User: The target is a bacterial cupin type-1 domain-containing protein: MFLLTGLSVSGQSIKPDASGFITAEPEDMALGEDGVNQVVITGNPSKPGIYVLRVRFGPGRMSRPHFHDQDRFITVVKGTWWVSLGPGSEVFDPDKTVPVKEGSFVKHPAGGHHYDGAKDEAVIVQIMGMGPVKTTRINP

The starting nanobody, numbered sequentially, is: EVQLVESGGGLVQAGGSLRLSCAASGSDYRPDSMGWYRQAPGKQRVVVASITSGGSTNYSNSVKGRFTISRDNAKNTVYLQMNSLKPEDTAVYYCWLLDDVFTRYWGQGTQVTVSS

Modelled complex:
């Protein structure tokens, strides 16, 4: 049994079968409607190894400027993800974010400053990376 | 770092009430949302309730109408008022906090035991 530090807000548990395969249907990854919710599909972002998360940003929810010490690879699963432009991402300004449509791929490189999230509509993204990953806030 | 300190757990008879508190402390963080999970013996950890900084709440179906989540933004404290407690509410209750860069922090947990 694997207890993860990044347990889902919904309390869903996704476990490999006896042969190590994981199948997770949308209802197994159910995410709440308000706020920002995530579920760990596999791995643990705080430990060595590949991890995969799903994150739902509720309407109007955006992260503030930050960076990670490892690359993160993002697929937009549903909705439109609003992301900051590259080198200018130290000051939070939602009006300077650009839309990334459903189905798109985004790489946030290690050390890359960014902020991102939802505007009028919720968005679901899937994030993969190599742990451990540390997040650092950028204070203006 | 953010530290979460839970209090208010204990032993209570069925039909009784408890109020859990969770105070967040630390430097250089901005809370986005807070909430509670619980883990009953031999079961997986499940959602109980959450509240955003703007006051929007969410509850699991098993606690709706009996539990009320609230927060004091000035004290960075979240509360869970638990009324009409049942034996199936027996669990370790974990506070969590999500900051504005979406890092999630966990408390140590507080035991709630509901006896018949």
């Amino acid at each position: 049994m694997f207890l993860l530090t990044g347990l889902s807000v919904s309390g869903q548990s996704i476990k490999p079968d006896a042969s190590g395969f994981i199948t997770a249907e949308p209802e197994d990854m159910a995410l709440g409607e308000d706020g920002v919710n995530q579920v760990v599909i596999t791995g643990n972002p705080s430990k060595p190894g590949i991890y995969v998360l799903r994150v739902r940003f509720g309407p109007g929810r955006m992260s503030r400027p930050h960076f990670h010490d490892q690359d993160r690879f993002i697929t937009v699963v549903k909705g439109t993800w609003w992301v900051s432009l590259g080198p200018g991402s130290e000051v939070f300004d939602p009006d300077k974010t650009v839309p990334v449509k459903e189905g798109s791929f985004v790489k946030h490189p290690a050390g890359g400053h960014h902020y991102d999230g939802a505007k009028d509509e919720a968005v679901i993204v899937q994030i993969m990376g190599m742990g451990p990953v540390k997040t650092t806030r950028i204070n203006p | 770092e953010v530290q979460l300190v839970e209090s208010g757990g204990g032993l209570v008879q069925a039909g009784g009430s408890l109020r859990l508190s969770c105070a967040a402390s630390g430097s250089d963080y901005r809370p986005d949302s807070m909430g509670w999970y619980r883990q009953a013996p031999g079961k997986q950890r499940v959602v109980v309730a959450s509240i955003t900084s703007g006051g929007s709440t969410n509850y699991s179906n098993s606690v709706k109408g009996r539990f009320t989540i609230s927060r004091d933004n000035a004290k960075n404290t979240v509360y869970l008022q638990m009324n009409s407690l049942k034996p199936e509410d027996t669990a370790v209750y974990y506070c969590w906090l999500l900051d504005d860069v979406f890092t999630r922090y966990w408390g140590q947990g507080t035991q709630v035991t509901v006896s018949s």

Expert: All structures and binding outcomes here are computed predictions, not measurements.

User: Binder Thr52, in CDR2, only grazes target Arg61. Could changing threonine 52 to asparagine cost the binder some grip?

Expert: No, the predicted grip stays about the same. Asparagine finds no lasting contact, so this position probably contributes little. Threonine stays.

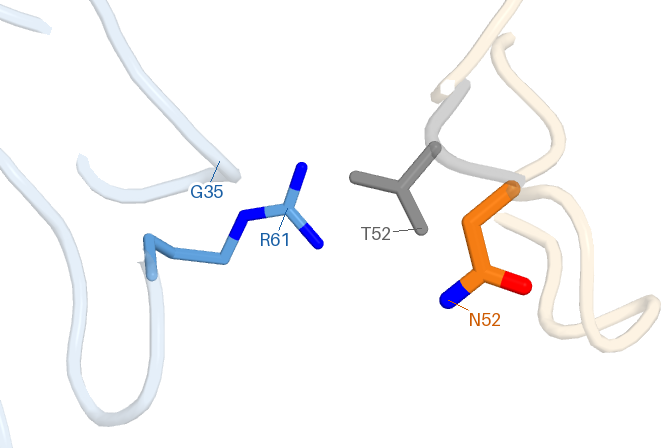
Threonine 52 to asparagine near target Gly35 and Arg61, with the old side chain gray, the new one orange and the target blue. Only one of the repeated predictions is pictured each time, with dashes for its possible hydrogen bonds; the text counts only contacts that most of the models share.

User: Binder Arg30 lies against target Arg137, Phe102 against target Val36, Phe57, Met62 and Ser63, and Arg104 hydrogen-bonds to the target's Val36 backbone. How do arginine 30 to aspartate, phenylalanine 102 to glutamine and arginine 104 to tryptophan look together?

Expert: Poor; predicted binding deteriorates. The binder repositions: Asp30 holds no contact, Gln102 keeps only target Val36 and Phe57, and Trp104 meets target Val9 and Gln38. Polar glutamine may suit that hydrophobic patch badly, but no single substitution can be blamed. None is kept.

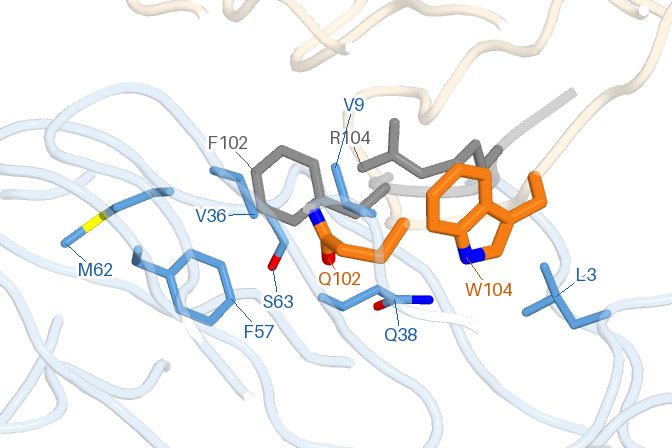
Phenylalanine 102 to glutamine and arginine 104 to tryptophan, with target Val9, Val36, Gln38 and Phe57.

User: Binder Asp99, in CDR3, brushes target Arg137. Is aspartate 99 to tryptophan bad news?

Expert: Yes, very bad news for predicted binding. No reliable bound arrangement emerges. Perhaps a bulky ring cannot replace a small acid beside that positive arginine.

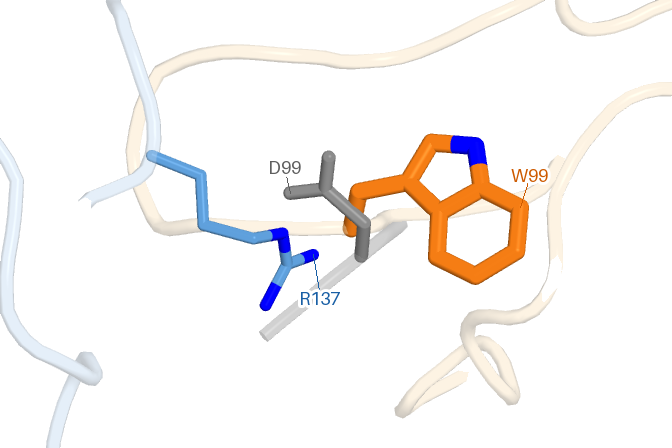
Aspartate 99 to tryptophan, overlaid on the parent's pose, near target Arg137.

User: Binder Trp96, at the base of CDR3, has no persistent target contact. Rank tryptophan 96 to valine against the parent sequence.

Expert: The variant is predicted to bind more strongly and becomes the parent sequence. Valine makes no steady contact either, but the binder resettles, bringing its Arg104 against target Gln38 and its Trp106 off target Leu7. The benefit seems indirect.

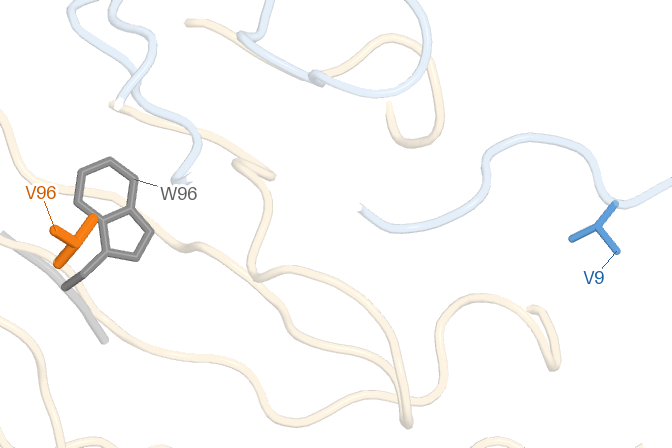
Tryptophan 96 to valine, with target Val9.

User: Binder Phe102, in CDR3, nestles among target Val36, Phe57, Met62 and Ser63. If I change phenylalanine 102 to asparagine, does binding go down?

Expert: Yes, the prediction drops steeply, leaving no dependable complex. A short polar amide probably cannot cover this largely hydrophobic patch.

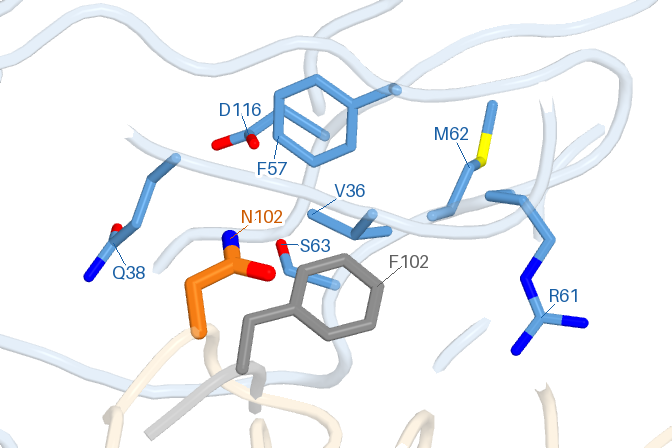
Phenylalanine 102 to asparagine, with target Val36, Phe57, Met62 and Ser63.

User: At that same patch, could phenylalanine 102 to leucine weaken the hold?

Expert: Yes, the modelled hold loosens greatly. Leucine reaches only target Val36 and Phe57, and the binder moves, losing its Arg30 contact with target Arg137 and its Arg104 packing against target Gln38. In this parent, hydrophobicity alone seems insufficient.

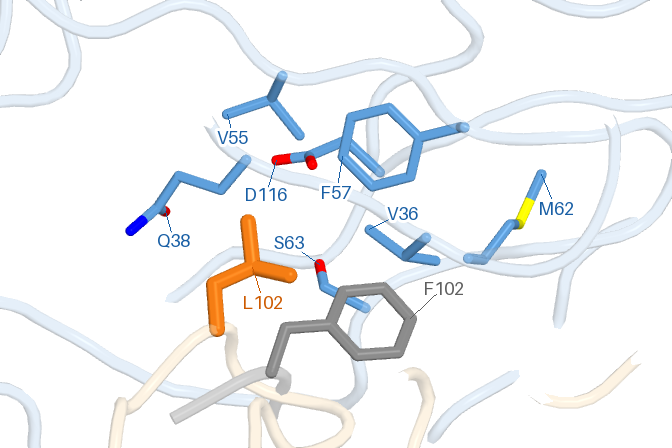
Phenylalanine 102 to leucine, with target Val36, Phe57, Met62 and Ser63.

User: Binder Leu98, in CDR3, rests against target Val36. How does leucine 98 to histidine look?

Expert: Very poor; computed binding falls sharply. Histidine leaves Val36 and just skims target Gln38, while the displaced binder loses contacts with target Asp34 and Arg137. A polar ring likely matches valine badly.

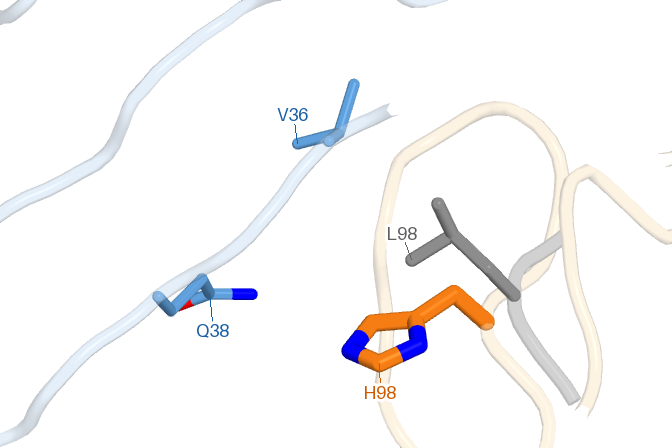
Leucine 98 to histidine, with target Val36 and Gln38.

User: Is leucine 98 to valine, at the same Val36 contact, bad news?

Expert: Yes, predicted binding weakens. Binder Val98 keeps no steady contact, and the complex rearranges, bringing binder Thr52 against target Arg61. Valine is hydrophobic but apparently too short.

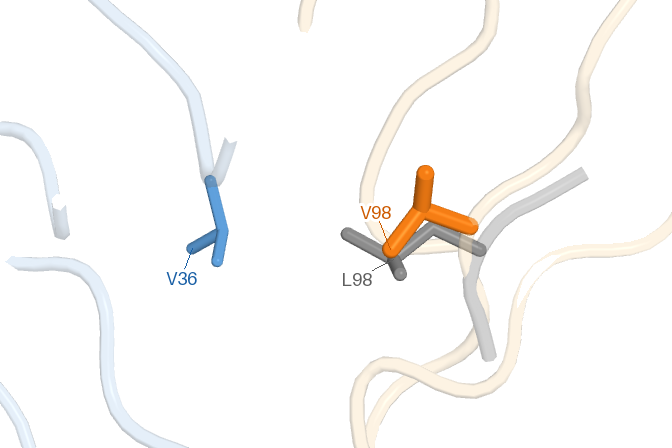
Leucine 98 to valine, with target Val36.

User: Binder Ser33, in CDR1, grazes target Arg61, Phe102 occupies its patch, and Arg104 touches target Val36, Asn37 and Gln38. How do serine 33 to glutamine, phenylalanine 102 to leucine and arginine 104 to phenylalanine together rank against the parent sequence?

Expert: The variant is predicted to be stronger, and all three carry forward. Gln33 hydrogen-bonds to target Asn37 and the Val36 backbone, Leu102 touches target Val36, Phe57 and Ser63, and Phe104 lies over target Asn37 and Gln38. The binder's framework gains hydrogen bonds to target Gly11, Gln12 and Asn37. Leu102 alone was unfavorable, so context evidently matters, though this design cannot apportion credit.

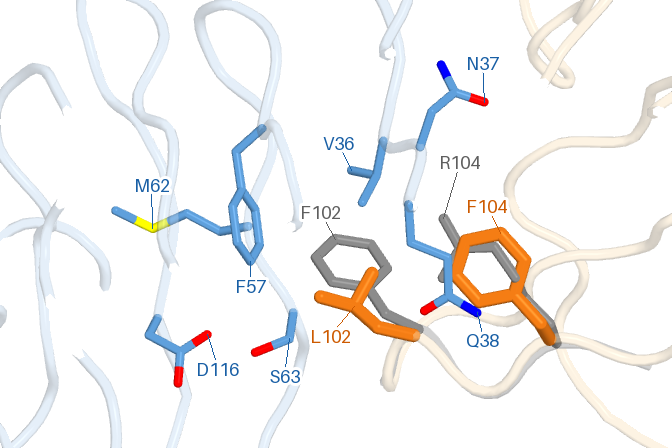
Phenylalanine 102 to leucine and arginine 104 to phenylalanine, with target Val36, Asn37, Gln38 and Phe57.

User: Binder Leu98 still touches target Val36. If I introduce leucine 98 to tyrosine, does binding fall?

Expert: Yes, it is predicted to fall a long way. Tyrosine keeps the Val36 contact, but the binder shifts and loses contacts with target Gln12, Leu31 and Asp34. The ring may be too large.

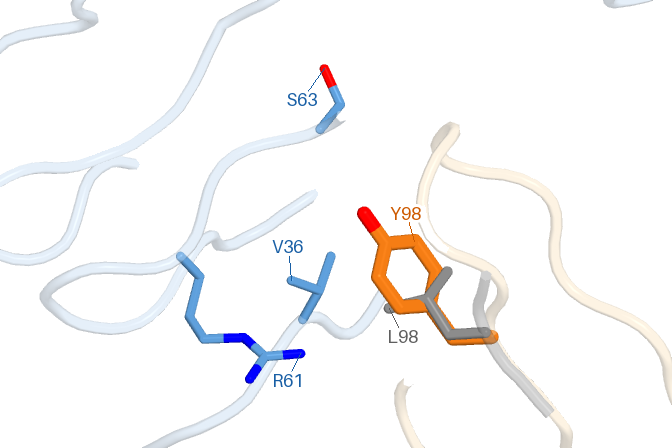
Leucine 98 to tyrosine, with target Val36, Arg61 and Ser63.

User: Binder Arg30, in CDR1, sits near the likewise positive target Arg137. Could arginine 30 to glutamine cost some grip?

Expert: No, the expected grip is about as before. Glutamine removes the like-charge pairing but makes no lasting contact, suggesting any repulsion matters little. Arginine stays.

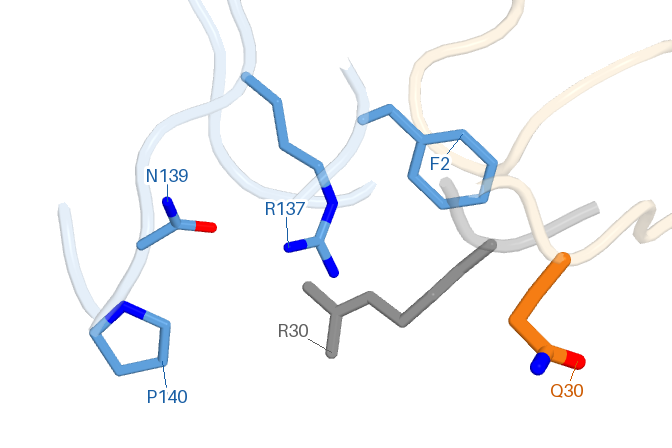
Arginine 30 to glutamine, with target Arg137, Asn139 and Pro140.

User: Binder Asp32, in CDR1, forms a salt bridge with target Arg61. How does aspartate 32 to threonine look?

Expert: Promising: predicted binding improves, and this becomes the parent sequence. Threonine gives up the bridge and gains no stable contact, so the contacts leave the improvement unexplained.

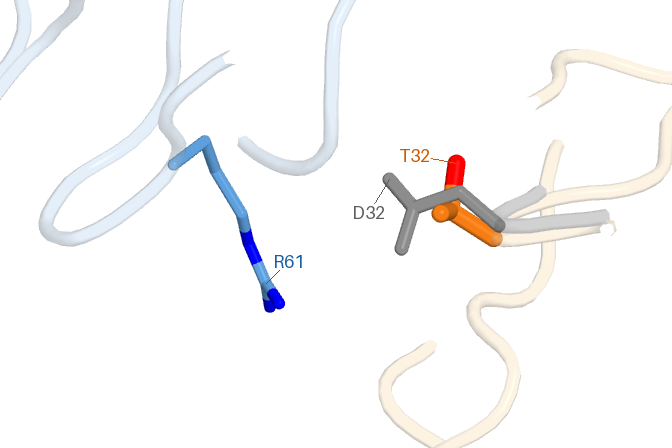
Aspartate 32 to threonine, with target Arg61.

User: Binder Asp100, in CDR3, salt-bridges target Arg137 and leans on target Arg64, with a hydrogen bond between their backbones. Is aspartate 100 to glycine bad news?

Expert: Yes, modelled binding declines. Only the backbone bond survives. An acid between two arginines probably earns its place through charge.

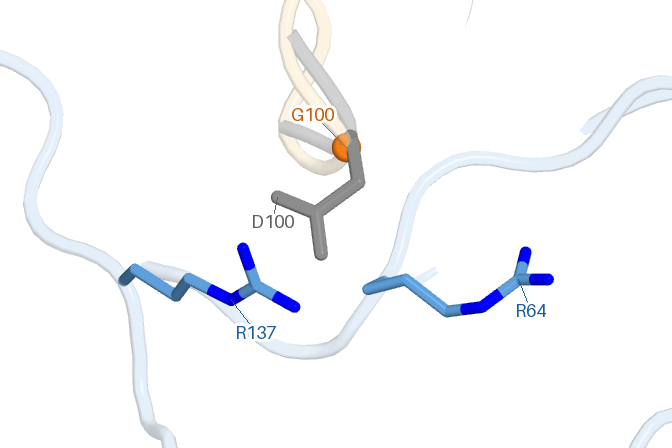
Aspartate 100 to glycine, with target Arg64 and Arg137.

User: Binder Asn58, in CDR2, lies along target Gly32, Glu33 and Asp34, hydrogen-bonding to the backbone of the last two. Rank asparagine 58 to tyrosine against the parent sequence.

Expert: The parent is predicted to bind more strongly. Tyrosine touches target Gly32 and Glu33 but loses both hydrogen bonds. A compact amide seems to fit this loop better.

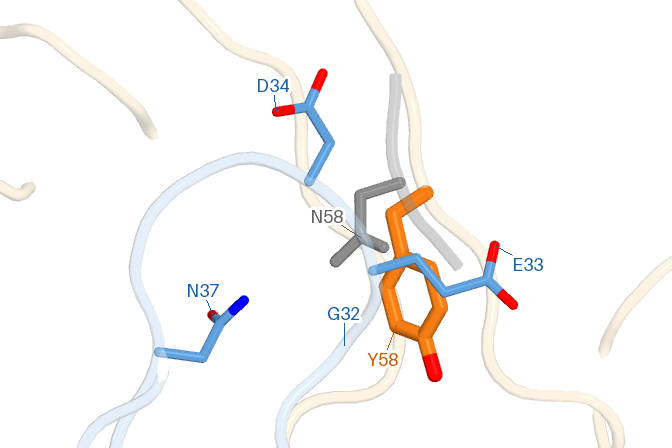
Asparagine 58 to tyrosine, with target Gly32, Glu33 and Asp34.

User: Binder Phe104, in CDR3, covers target Asn37 and Gln38. If I change phenylalanine 104 to arginine, does binding go down?

Expert: Yes, the prediction plunges. Arginine hydrogen-bonds to target Gln38 and the Val36 backbone, but framework bonds to target Gly11, Gln12 and Asp28 vanish. This reversal isolates Phe104 as important here, perhaps because its flat ring seats the framework.

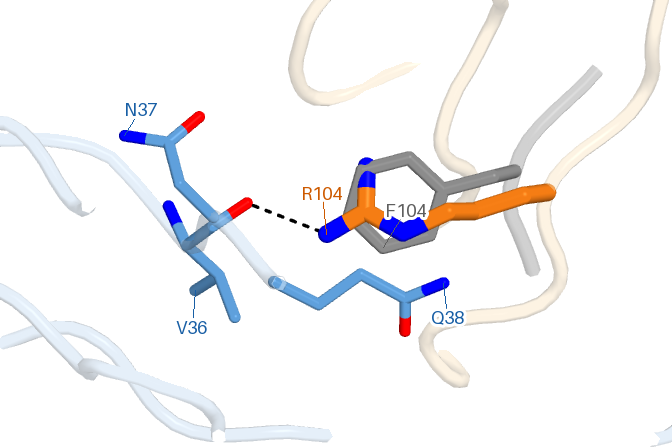
Phenylalanine 104 to arginine, with target Val36, Asn37 and Gln38.

User: Binder Asp100 still engages target Arg64 and Arg137. Could aspartate 100 to tyrosine loosen the grip?

Expert: Yes, the computed grip loosens. Tyrosine keeps the backbone bond and touches both arginines and target Pro140, but the salt bridge goes, as does binder Arg30's contact. Extra packing apparently cannot replace the charge.

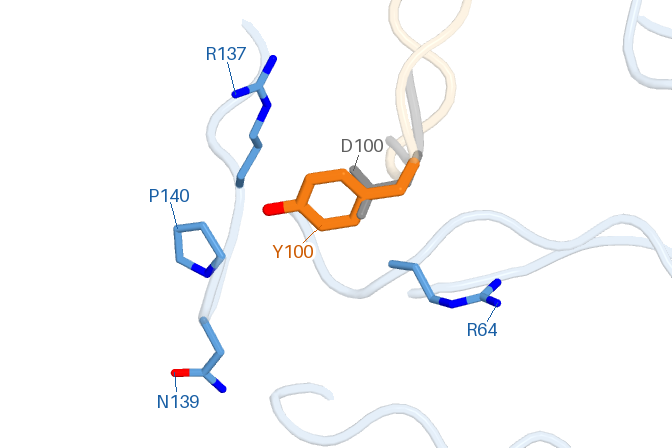
Aspartate 100 to tyrosine, with target Arg64, Arg137 and Pro140.

User: How does leucine 98 to aspartate look, at the binder's contact with target Val36?

Expert: Very poor, with far weaker predicted binding. Aspartate scarcely reaches Val36, and contacts with target Asn37 and Gly11 are lost. Burying a charge beside valine is likely costly.

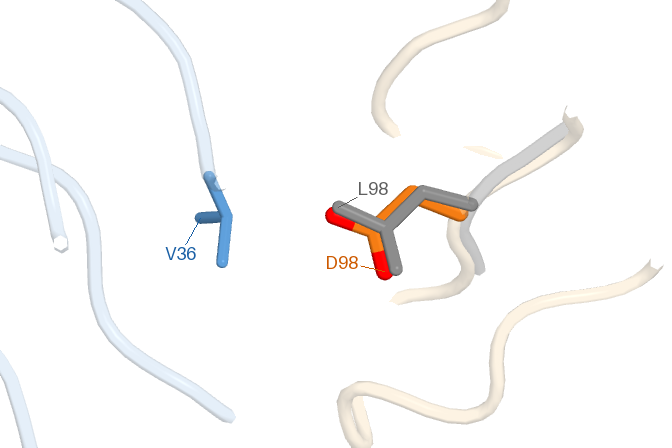
Leucine 98 to aspartate, with target Val36.

User: Binder Arg30 lies against target Arg137. Is arginine 30 to lysine bad news?

Expert: No, neither good nor bad in the predictions. Lysine keeps the like-charge contact and adds a hydrogen bond to target Asn139. The position seems tolerant, and arginine stays.

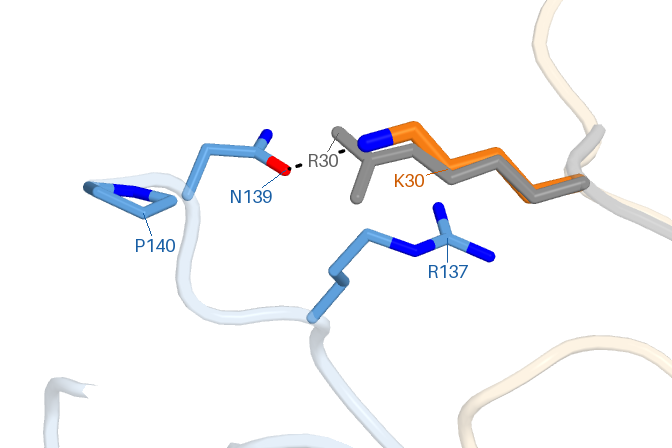
Arginine 30 to lysine, with target Arg137 and Asn139.

User: Which design is best overall, and what does this target want?

Expert: The best carries aspartate 32 to threonine, serine 33 to glutamine, tryptophan 96 to valine, phenylalanine 102 to leucine and arginine 104 to phenylalanine. It has a confidently modelled interface and is predicted to bind far better than the start: EVQLVESGGGLVQAGGSLRLSCAASGSDYRPTQMGWYRQAPGKQRVVVASITSGGSTNYSNSVKGRFTISRDNAKNTVYLQMNSLKPEDTAVYYCVLLDDVLTFYWGQGTQVTVSS

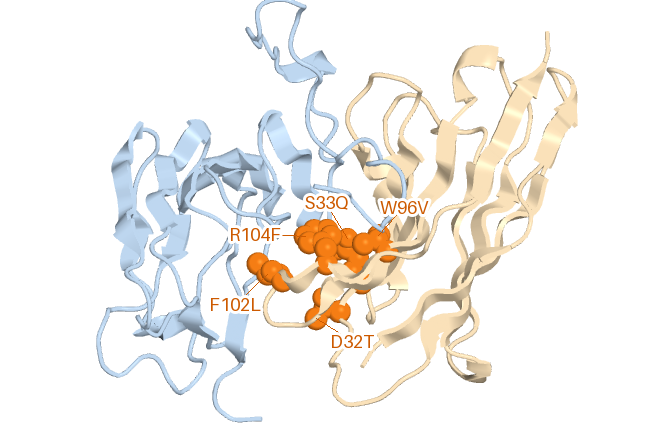
The final complex, target pale blue and binder pale orange, with side chains that differ from the start as orange spheres.

The predictions favor a binder with leucine at 98 against target Val36, phenylalanine at 104 over target Asn37 and Gln38, and a hydrophobic residue at 102 beside target Phe57, with leucine favored only alongside Gln33 and Phe104. They also favor binder aspartates at 99 and 100 facing target Arg137, and asparagine at 58 bonding to the target's Glu33 and Asp34 backbone. Binder Val96 and Thr32 help without steady contact, while positions 30 and 52 tolerate the single substitutions tried.

They disfavor shorter, bulkier or polar side chains at binder position 98, amides at 102, losing either CDR3 acid, tyrosine at 58, and restoring arginine at 104.